Target: the transposase IS111A/IS1328/IS1533 N-terminal domain-containing protein from Bacillota, possibly just one domain of it: MKYTQNKKILQVTEETLIIGVDIASEIHYARAFDYRGLEVGRLLKFSNDTEGFGQFTTWVGAIKEKKH

Starting antibody Fv, numbered sequentially along each chain: VH: EVQLEESGGGLVTPGGSLRLSCAASGYTIRKYWSSWVRQTPEKRLEWVAFIGPNIGSTSYPDTVKGRFTISRDDAKNTLYLQMSSLQSEDTAMYYCTRDSVFGMEYWGRGTTLTVSS VL: QAVVTQESALTTSPGETVTLTCRSSTGAVADRYLANWVQEKPDHLFTGLIGATDVRFAGVPVRFSGSLIGGKAALTITGAQTEDEAIYFCALEPNYRFVFGGGTKLTVL

This is the structural model for those sequences.
Amino acid sequence: MKYTQNKKILQVTEETLIIGVDIASEIHYARAFDYRGLEVGRLLKFSNDTEGFGQFTTWVGAIKEKKH
Amino acid sequence: EVQLEESGGGLVTPGGSLRLSCAASGYTIRKYWSSWVRQTPEKRLEWVAFIGPNIGSTSYPDTVKGRFTISRDDAKNTLYLQMSSLQSEDTAMYYCTRDSVFGMEYWGRGTTLTVSS
Amino acid sequence: QAVVTQESALTTSPGETVTLTCRSSTGAVADRYLANWVQEKPDHLFTGLIGATDVRFAGVPVRFSGSLIGGKAALTITGAQTEDEAIYFCALEPNYRFVFGGGTKLTVL
């Protein structure tokens, strides 16, 4: 556990994008953070279906373009 | 080309109701965040409503909460603002916006609401 | 609750670099506050310039840039042009709610 945490920290770079997903039965939430832990875009609330996950993929793509 | 066209503004007496429309073209309204923003006669900008993409979660400031309702009709590609219990302080030019994940990008030309006796 | 404060007016000249600032009454503009910059030109023409503090929207000239400086959101125009004479509003999104500043009137002489 401690060893795993240290290894995870050492892999973080200035280009790292961290996506947190809060998963529920019908609705999910996603937030994006940079390497400093600072939020880099609007929170996405999306449905638990094909369309909702499509929206999530598009949202991730748009935020990753900013990190370019 | 992204275009937003507001309509439905007019003169309303205090306590009245009115629905604003925002016809969107050049994009699919369901896939973007959308907002209503008003500019008061004093030239201050005030956010009044926000709707998210997909499931369409909504948010409002306390000044209009319970009186204003944002919605969209995905088949018509149109955003709405239903306003009730209108007061003189609601007098403003109302704009709809197409927002990205990063903020308000495209603005319409606005529609005027005047609330007066 | 939060009050967002901007300079009321600034004057610059063509070719000069000018920086507009945006401050929150509730403390430093944290990187979590997605700062927006919007330009208003005559006849109620509003154009989004910057979102998420430093993301320039498509079609916005490269002379416009956004940043955080000393706990404030900043809009910098590098090499101002006469057409940049306008009112510039910032908006902060604490907790995904917009709070606008009062706007800065930029004069380019």

Every structure and binding outcome here is a computed prediction, and none comes from measurement.

Q: Is the predicted effect of heavy p.Pro53Thr with light p.Glu93Gln on affinity positive, negative, or null?

A: Strongly negative. In the starting design, heavy Pro53 in CDR-H2 rests against target Gln55, and light Glu93 in CDR-L3 forms a salt bridge with target Arg42. The variant cannot be placed reliably on the target. Threonine frees a backbone that proline restrains, and glutamine removes the charge, so either could be responsible. The starting design remains the running best.

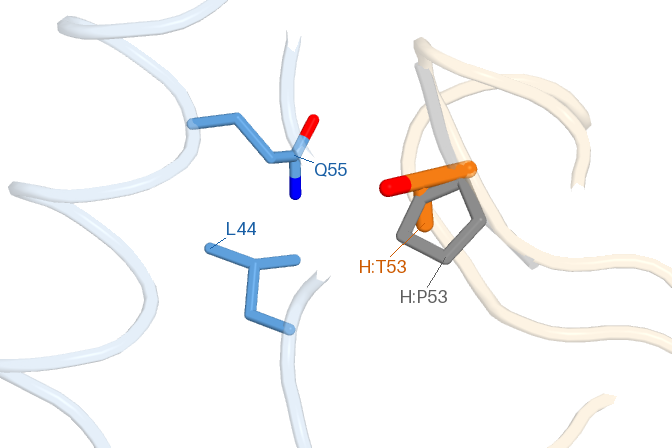
Heavy p.Pro53Thr laid onto the earlier pose near target Leu44 and Gln55, with the old side chain gray, the new one orange and target residues blue. Each close-up shows one of several predicted models, with close polar atoms joined by dashes; the text goes by what most predictions agree on, which may be fewer bonds.

Q: Could you tell me whether light p.Arg32Lys with light p.Tyr96Lys improves predicted affinity?

A: No, predicted affinity drops. Light Arg32 in CDR-L1 has no stable contact to lose. Light Tyr96 in CDR-L3, however, hydrogen-bonds to target Arg31 and Glu39 and lies against Glu39, Arg42 and Leu43. Lysine trades that ring for a positive charge near arginines, which may explain why no dependable pose emerges. Neither substitution is kept.

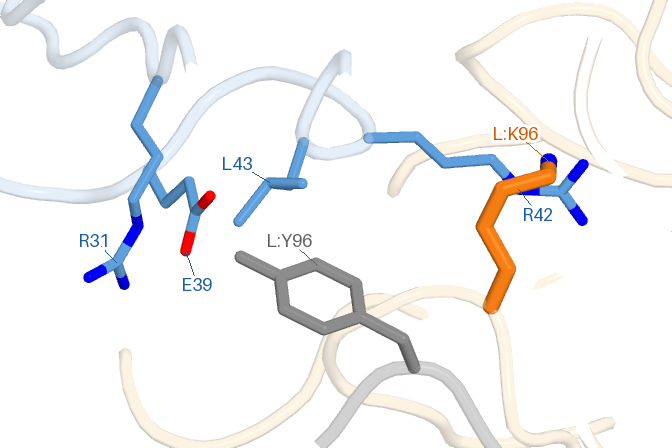
Light p.Tyr96Lys laid onto the earlier pose, with target Arg31, Glu39, Arg42 and Leu43.

Q: Are heavy p.Asp99Thr and light p.Tyr96Trp tolerated together without loss of predicted affinity?

A: No, predicted affinity is lost, and the pose becomes uncertain. Heavy Asp99 in CDR-H3 makes a salt bridge with target Arg42 that threonine cannot supply. Tryptophan keeps light position 96 aromatic but is bulkier and lacks the hydroxyl. Their effects cannot be separated, and both are dropped.

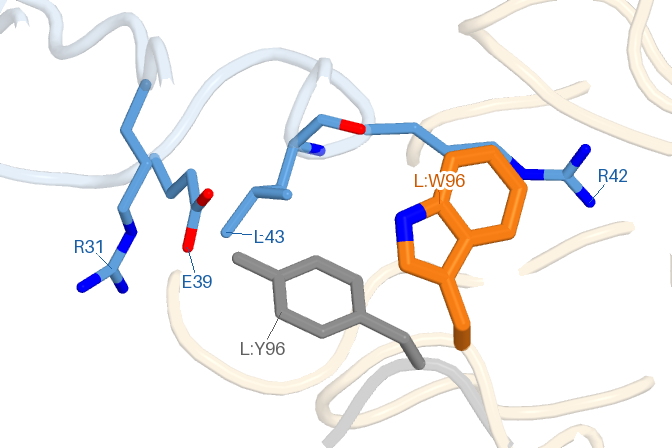
Light p.Tyr96Trp laid onto the earlier pose, with target Arg31, Glu39, Arg42 and Leu43.

Q: How does predicted affinity change with light p.Ala52Phe and light p.Glu93Gln?

A: It falls steeply, with no trustworthy pose. Light Ala52 in CDR-L2 only grazes target Val40 and Lys66, and a phenyl ring may not fit there. Neutralizing light Glu93 again removes a charged partner of target Arg42, a plausible common cause of this loss and the first. The running best stands.

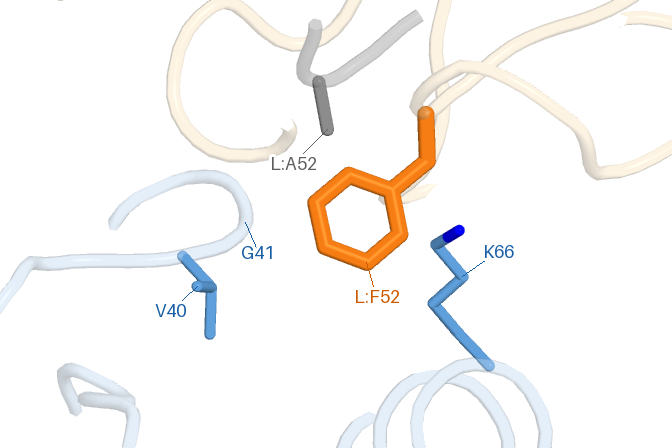
Light p.Ala52Phe, with target Val40, Gly41 and Lys66.

Q: Do heavy p.Gly103Ala and light p.Tyr96Phe have a positive, negative, or null effect on predicted affinity?

A: Negative. Heavy Gly103 in CDR-H3 sits just within reach of target Arg42, and an added methyl could crowd or reshape the loop. Phenylalanine preserves the ring of light Tyr96 but not the hydroxyl that can bond to target Arg31 and Glu39. Without a settled pose, both explanations remain open. The pair is discarded.

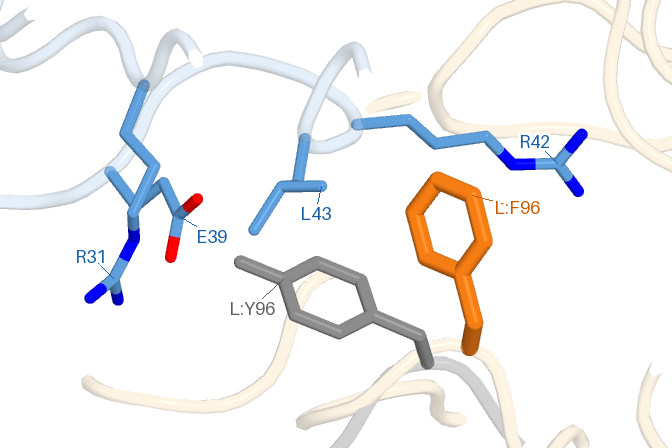
Light p.Tyr96Phe laid onto the earlier pose, with target Arg31, Glu39, Arg42 and Leu43.

Q: Would you tell me whether heavy p.Val101Leu with light p.Arg32Glu improves predicted affinity?

A: No, predicted affinity drops sharply and no credible pose remains. Heavy Val101 in CDR-H3 nestles among target Gly41, Arg42, Trp59 and Ile63, its backbone hydrogen-bonded to that of Arg42. The longer leucine may overfill this space and displace the bond, although the charge reversal at light position 32 could also contribute. Neither carries forward.

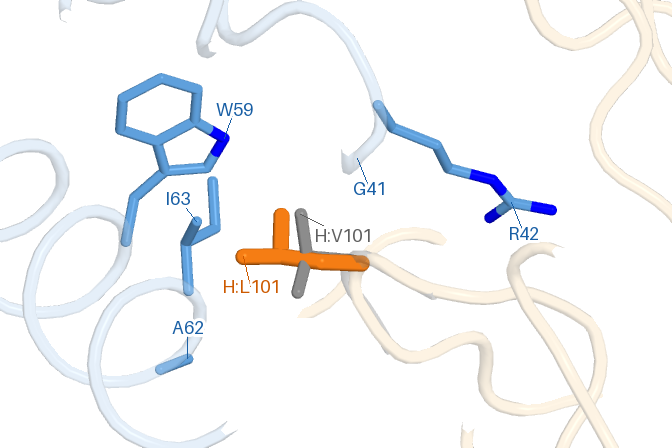
Heavy p.Val101Leu laid onto the earlier pose, with target Gly41, Arg42, Trp59, Ala62 and Ile63.

Q: Is the combination of heavy p.Arg30Gly, light p.Tyr96Phe and light p.Phe98Tyr tolerated without loss of predicted affinity?

A: No, predicted affinity declines. Glycine deletes the CDR-H1 side chain that pairs with target Glu51. In CDR-L3, light Tyr96 loses its hydroxyl while light Phe98, which leans on target Arg42, gains one. The pose is too uncertain to show which matters, and the running best is unchanged.

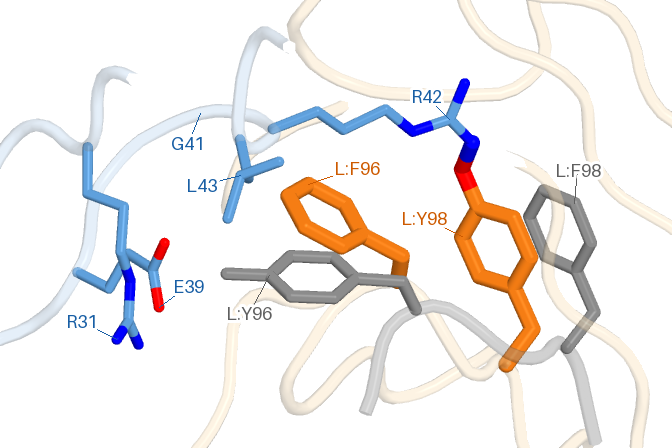
Light p.Tyr96Phe and p.Phe98Tyr, with target Arg31, Glu39, Gly41, Arg42 and Leu43.

Q: What happens to predicted affinity with heavy p.Lys31Asn, heavy p.Asn54Leu and light p.Tyr96Gly?

A: It falls, and the variant finds no reliable position. Heavy Lys31 in CDR-H1 bonds to target Gln55 through its backbone, which asparagine could in principle preserve. Heavy Asn54 in CDR-H2 hydrogen-bonds to the backbone and side chain of target Ser47, which leucine's side chain cannot do. Glycine also removes the whole light Tyr96 ring. All are set aside.

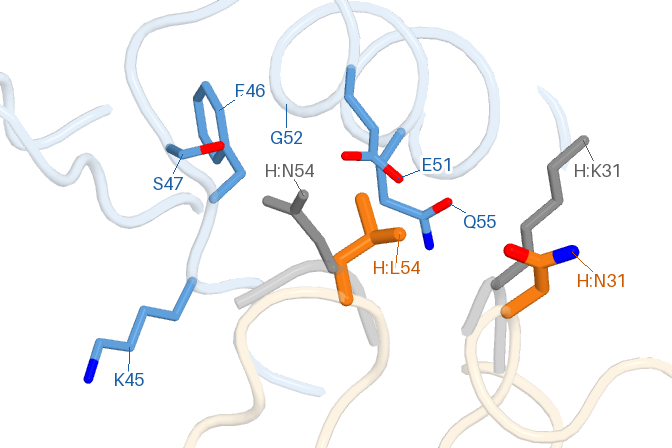
Heavy p.Asn54Leu and p.Lys31Asn, with target Phe46, Ser47, Glu51 and Gln55.

Q: Is the predicted effect of heavy p.Trp33Tyr, heavy p.Ser57Gln and light p.Arg32Gln positive, negative, or null?

A: Positive. Heavy Trp33 in CDR-H1 lies against target Arg42, Leu44 and Trp59. Tyrosine gives up Leu44 but adds hydrogen bonds to Trp59 and the backbone of Arg42 and Leu43. In CDR-H2, heavy Gln57 reaches target Leu43 as well as the Lys45 that serine touches, while light Gln32 brushes target Leu38. Any of these may help, and together they become the running best.

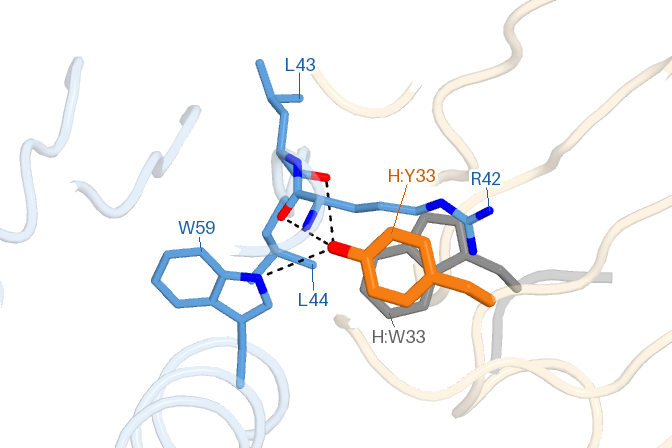
Heavy p.Trp33Tyr, with target Arg42, Leu43, Leu44 and Trp59.

Q: Could you say whether heavy p.Ser100Ile, light p.Val55Ile and light p.Phe57Leu improve predicted affinity?

A: No, predicted affinity is about steady. Heavy position 100 in CDR-H3 only skims target Arg42, before and after, and light position 57 in CDR-L2 makes no lasting contact. Light Ile55 extends valine's contact with target Lys66 to Lys67, which also gains a salt bridge from light Asp54. These additions bring no evident net benefit, and the variant is not adopted.

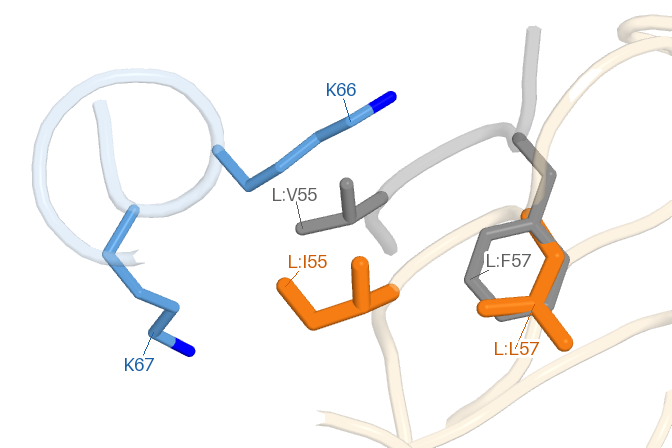
Light p.Val55Ile and p.Phe57Leu, with target Lys66 and Lys67.

Q: Are heavy p.Tyr33Trp and heavy p.Ile55Val tolerated without loss of predicted affinity?

A: Yes, and predicted affinity even improves. The restored tryptophan surrenders tyrosine's hydrogen bonds and again covers target Arg42, Leu44 and Trp59, while heavy Pro53 loses a contact with Leu44. In CDR-H2, valine meets the same target strand residues as isoleucine: Ile27, Lys45, Phe46 and Ser47. The contacts do not clearly explain the gain, but tyrosine's extra bonds appear dispensable. This is the new running best.

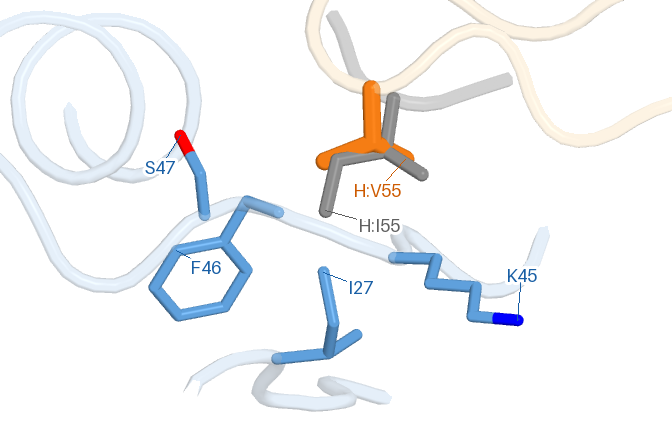
Heavy p.Ile55Val, with target Ile27, Lys45, Phe46 and Ser47.

Q: How would you describe the change in predicted affinity from heavy p.Asn54Leu with light p.Asn95Asp?

A: It falls a long way, leaving no convincing pose. Light Asn95 in CDR-L3 has no regular target partner. Heavy Asn54 touches target Phe46 and Gln55 and bonds to Ser47, so losing its amide is the likelier cause, though this pair cannot prove it. The running best stays.

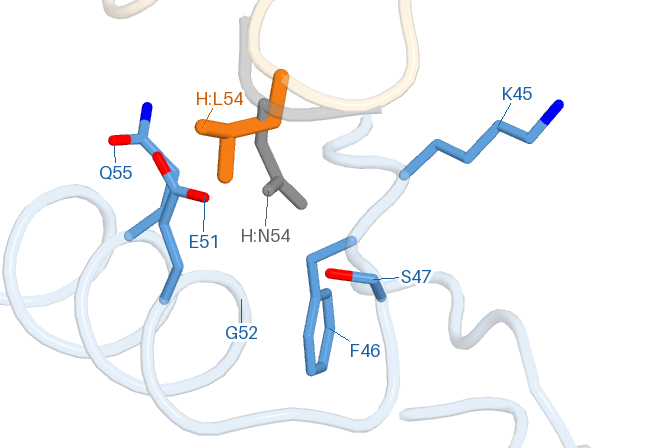
Heavy p.Asn54Leu, with target Phe46, Ser47, Glu51 and Gln55.

Q: Is the predicted effect of heavy p.Asn54Leu, light p.Thr53Asn and light p.Asn95Asp positive, negative, or null?

A: Negative. Here a pose does form, with heavy Leu54 against target Glu51 and Gln55 and its bonds to Ser47 gone. Heavy Arg30 stops packing against Glu51, heavy Lys31 loses its bond to Gln55, and heavy Val55 leaves Phe46, suggesting that the asparagine positions its neighbors. Neither light substitution makes steady contact, so contacts do not explain why adding light p.Thr53Asn in CDR-L2 softens the previous variant's loss. Nothing is retained.

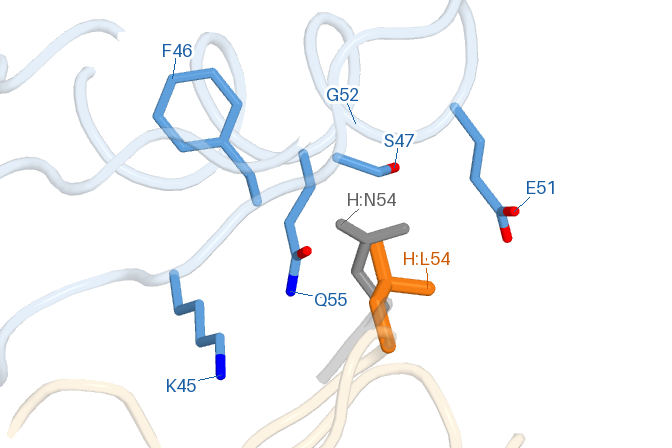
Heavy p.Asn54Leu, with target Lys45, Phe46, Ser47, Glu51 and Gln55.

Q: Would you tell me whether heavy p.Asp99Asn, light p.Ala52Leu and light p.Glu93Asp improve predicted affinity?

A: No, predicted affinity drops heavily, and the placement is unreliable. Both salt-bridge partners of target Arg42 change: heavy Asp99 loses its charge, and light Glu93 keeps its charge on a shorter arm. Leucine also adds bulk where light Ala52 skims target Val40. Weaker pairing with Arg42 is plausible, but so is crowding. The running best holds.

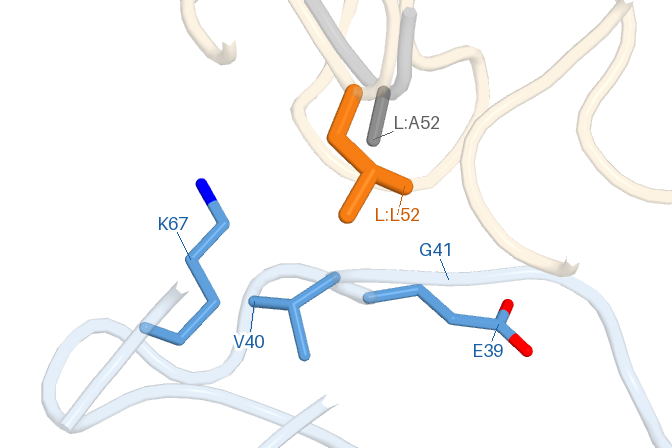
Light p.Ala52Leu laid onto the earlier pose, with target Glu39, Val40, Gly41 and Lys67.

Q: Is the combination of heavy p.Ile29Val, heavy p.Gly52Asp and light p.Asn95Asp tolerated without loss of predicted affinity?

A: Yes, and predicted affinity rises too. Heavy Gly52 in CDR-H2 has no persistent contact, whereas aspartate lies against target Lys45 and forms a salt bridge with it. Heavy position 29 in CDR-H1 and light position 95 still lack steady partners, and heavy Pro53 eases away from target Gln55. The new charge pair is the most visible explanation, though it is not tested alone. All three enter the running best.

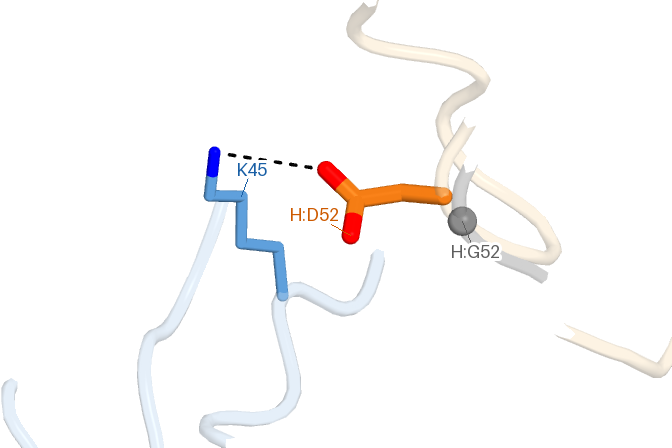
Heavy p.Gly52Asp, with target Lys45.

Q: What change in predicted affinity results from heavy p.Asn54Leu with heavy p.Gln57Asp?

A: Predicted affinity falls. Heavy Asp57 replaces glutamine's hydrogen bond to target Lys45 with a salt bridge, but heavy Leu54 again abandons target Ser47 for Glu51 and Gln55. Heavy Arg30 loses packing on Glu51, heavy Val55 leaves Ser47, and light Tyr96 loses a bond to the target Leu43 backbone. Whatever the added charge offers, it apparently cannot offset this. Both are dropped.

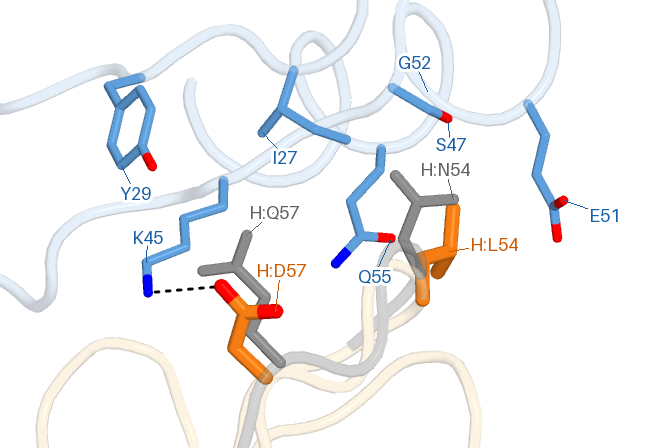
Heavy p.Asn54Leu and p.Gln57Asp, with target Lys45, Ser47, Glu51 and Gln55.

Q: Do heavy p.Pro53Val, heavy p.Asn54Asp and heavy p.Val55Ile have a positive, negative, or null effect on predicted affinity?

A: Negative. Heavy position 53 remains marginal, but heavy Asp54 loses the bonds to target Ser47 and sits near the like-charged Glu51. Heavy Ile55 keeps only target Ile27 and Lys45, the heavy Arg30 salt bridge and heavy Lys31 hydrogen bond vanish, and light Leu34 and Glu93 gain packing on the target loop. Charge repulsion may help drive this shift, suggesting that heavy position 54 needs more than asparagine's shape. The variant is not kept.

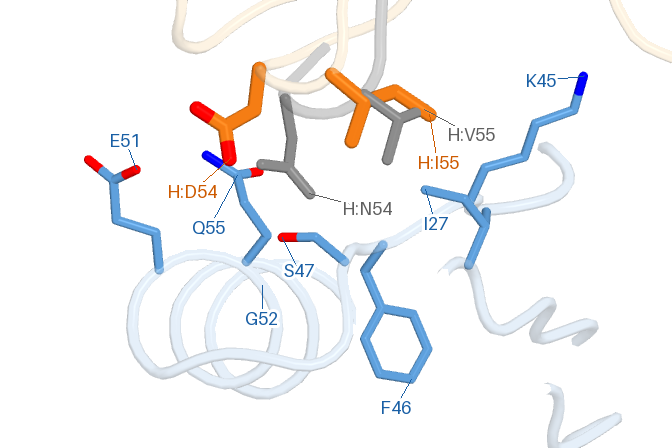
Heavy p.Asn54Asp and p.Val55Ile, with target Ile27, Lys45, Ser47, Glu51 and Gln55.

Q: Could you tell me whether heavy p.Val55Pro, heavy p.Asp99Ser and light p.Leu34His improve predicted affinity?

A: No, predicted affinity drops greatly, with no dependable pose. Proline may distort CDR-H2 where heavy Val55 meets the target strands. Serine removes the heavy Asp99 salt bridge to target Arg42, and histidine puts a polar ring where light Leu34 in CDR-L1 rests on target Gly41. Any could do harm, and none is adopted.

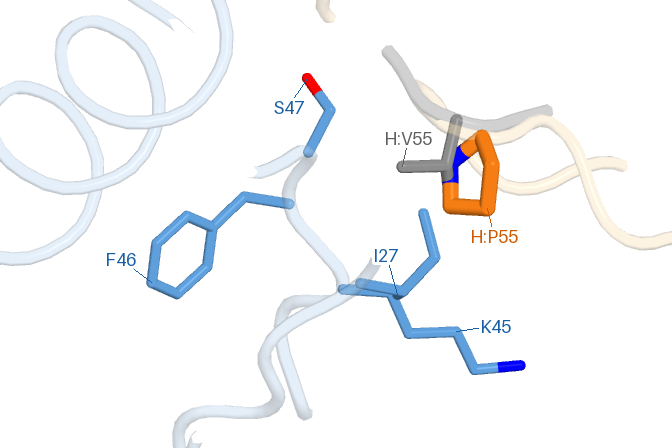
Heavy p.Val55Pro, with target Ile27, Lys45, Phe46 and Ser47.

The overall best carries heavy p.Ile29Val, p.Gly52Asp, p.Ile55Val and p.Ser57Gln with light p.Arg32Gln and p.Asn95Asp. It is predicted to bind far better than the start, with moderate confidence in its modelled interface.

Final design: VH: EVQLEESGGGLVTPGGSLRLSCAASGYTVRKYWSSWVRQTPEKRLEWVAFIDPNVGQTSYPDTVKGRFTISRDDAKNTLYLQMSSLQSEDTAMYYCTRDSVFGMEYWGRGTTLTVSS VL: QAVVTQESALTTSPGETVTLTCRSSTGAVADQYLANWVQEKPDHLFTGLIGATDVRFAGVPVRFSGSLIGGKAALTITGAQTEDEAIYFCALEPDYRFVFGGGTKLTVL

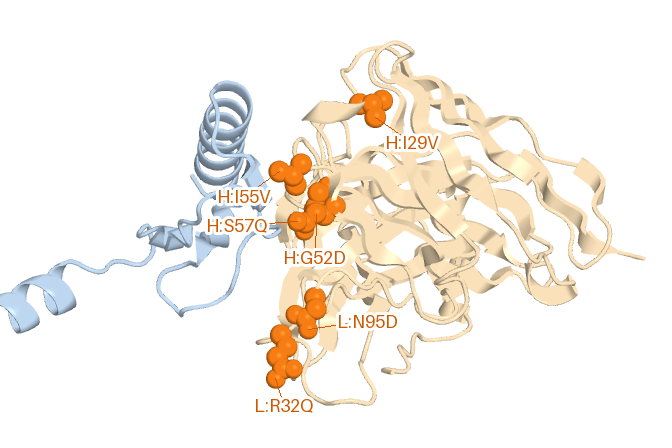
The whole final complex, with the target pale blue, the binder pale orange and side chains that differ from the start as orange spheres.

The predictions favor a binder that surrounds target Arg42 with acids, heavy Asp99 and light Glu93, and aromatic rings, heavy Trp33 and light Phe98. Nearby, they favor a compact hydrophobic heavy Val101 against target Trp59 and Ile63, and tyrosine at light position 96 against target Leu43. Heavy Phe102 and light Val55 cover the helix around target Lys66, and light Asp54 pairs with Lys67.

Along the target strands, they favor a small branched side chain at heavy position 55, an acid at heavy 52 and a neutral hydrogen-bond partner at heavy 57 for target Lys45, and asparagine at heavy 54 for target Ser47. Heavy Arg30 supplies the positive charge for target Glu51.

The predictions argue against neutralizing or shortening the acids around target Arg42, replacing light Tyr96, putting leucine or aspartate at heavy position 54, and enlarging light Ala52 or heavy Val101. Every variant combines substitutions, so these preferences are inferences, firmest where a pattern recurs.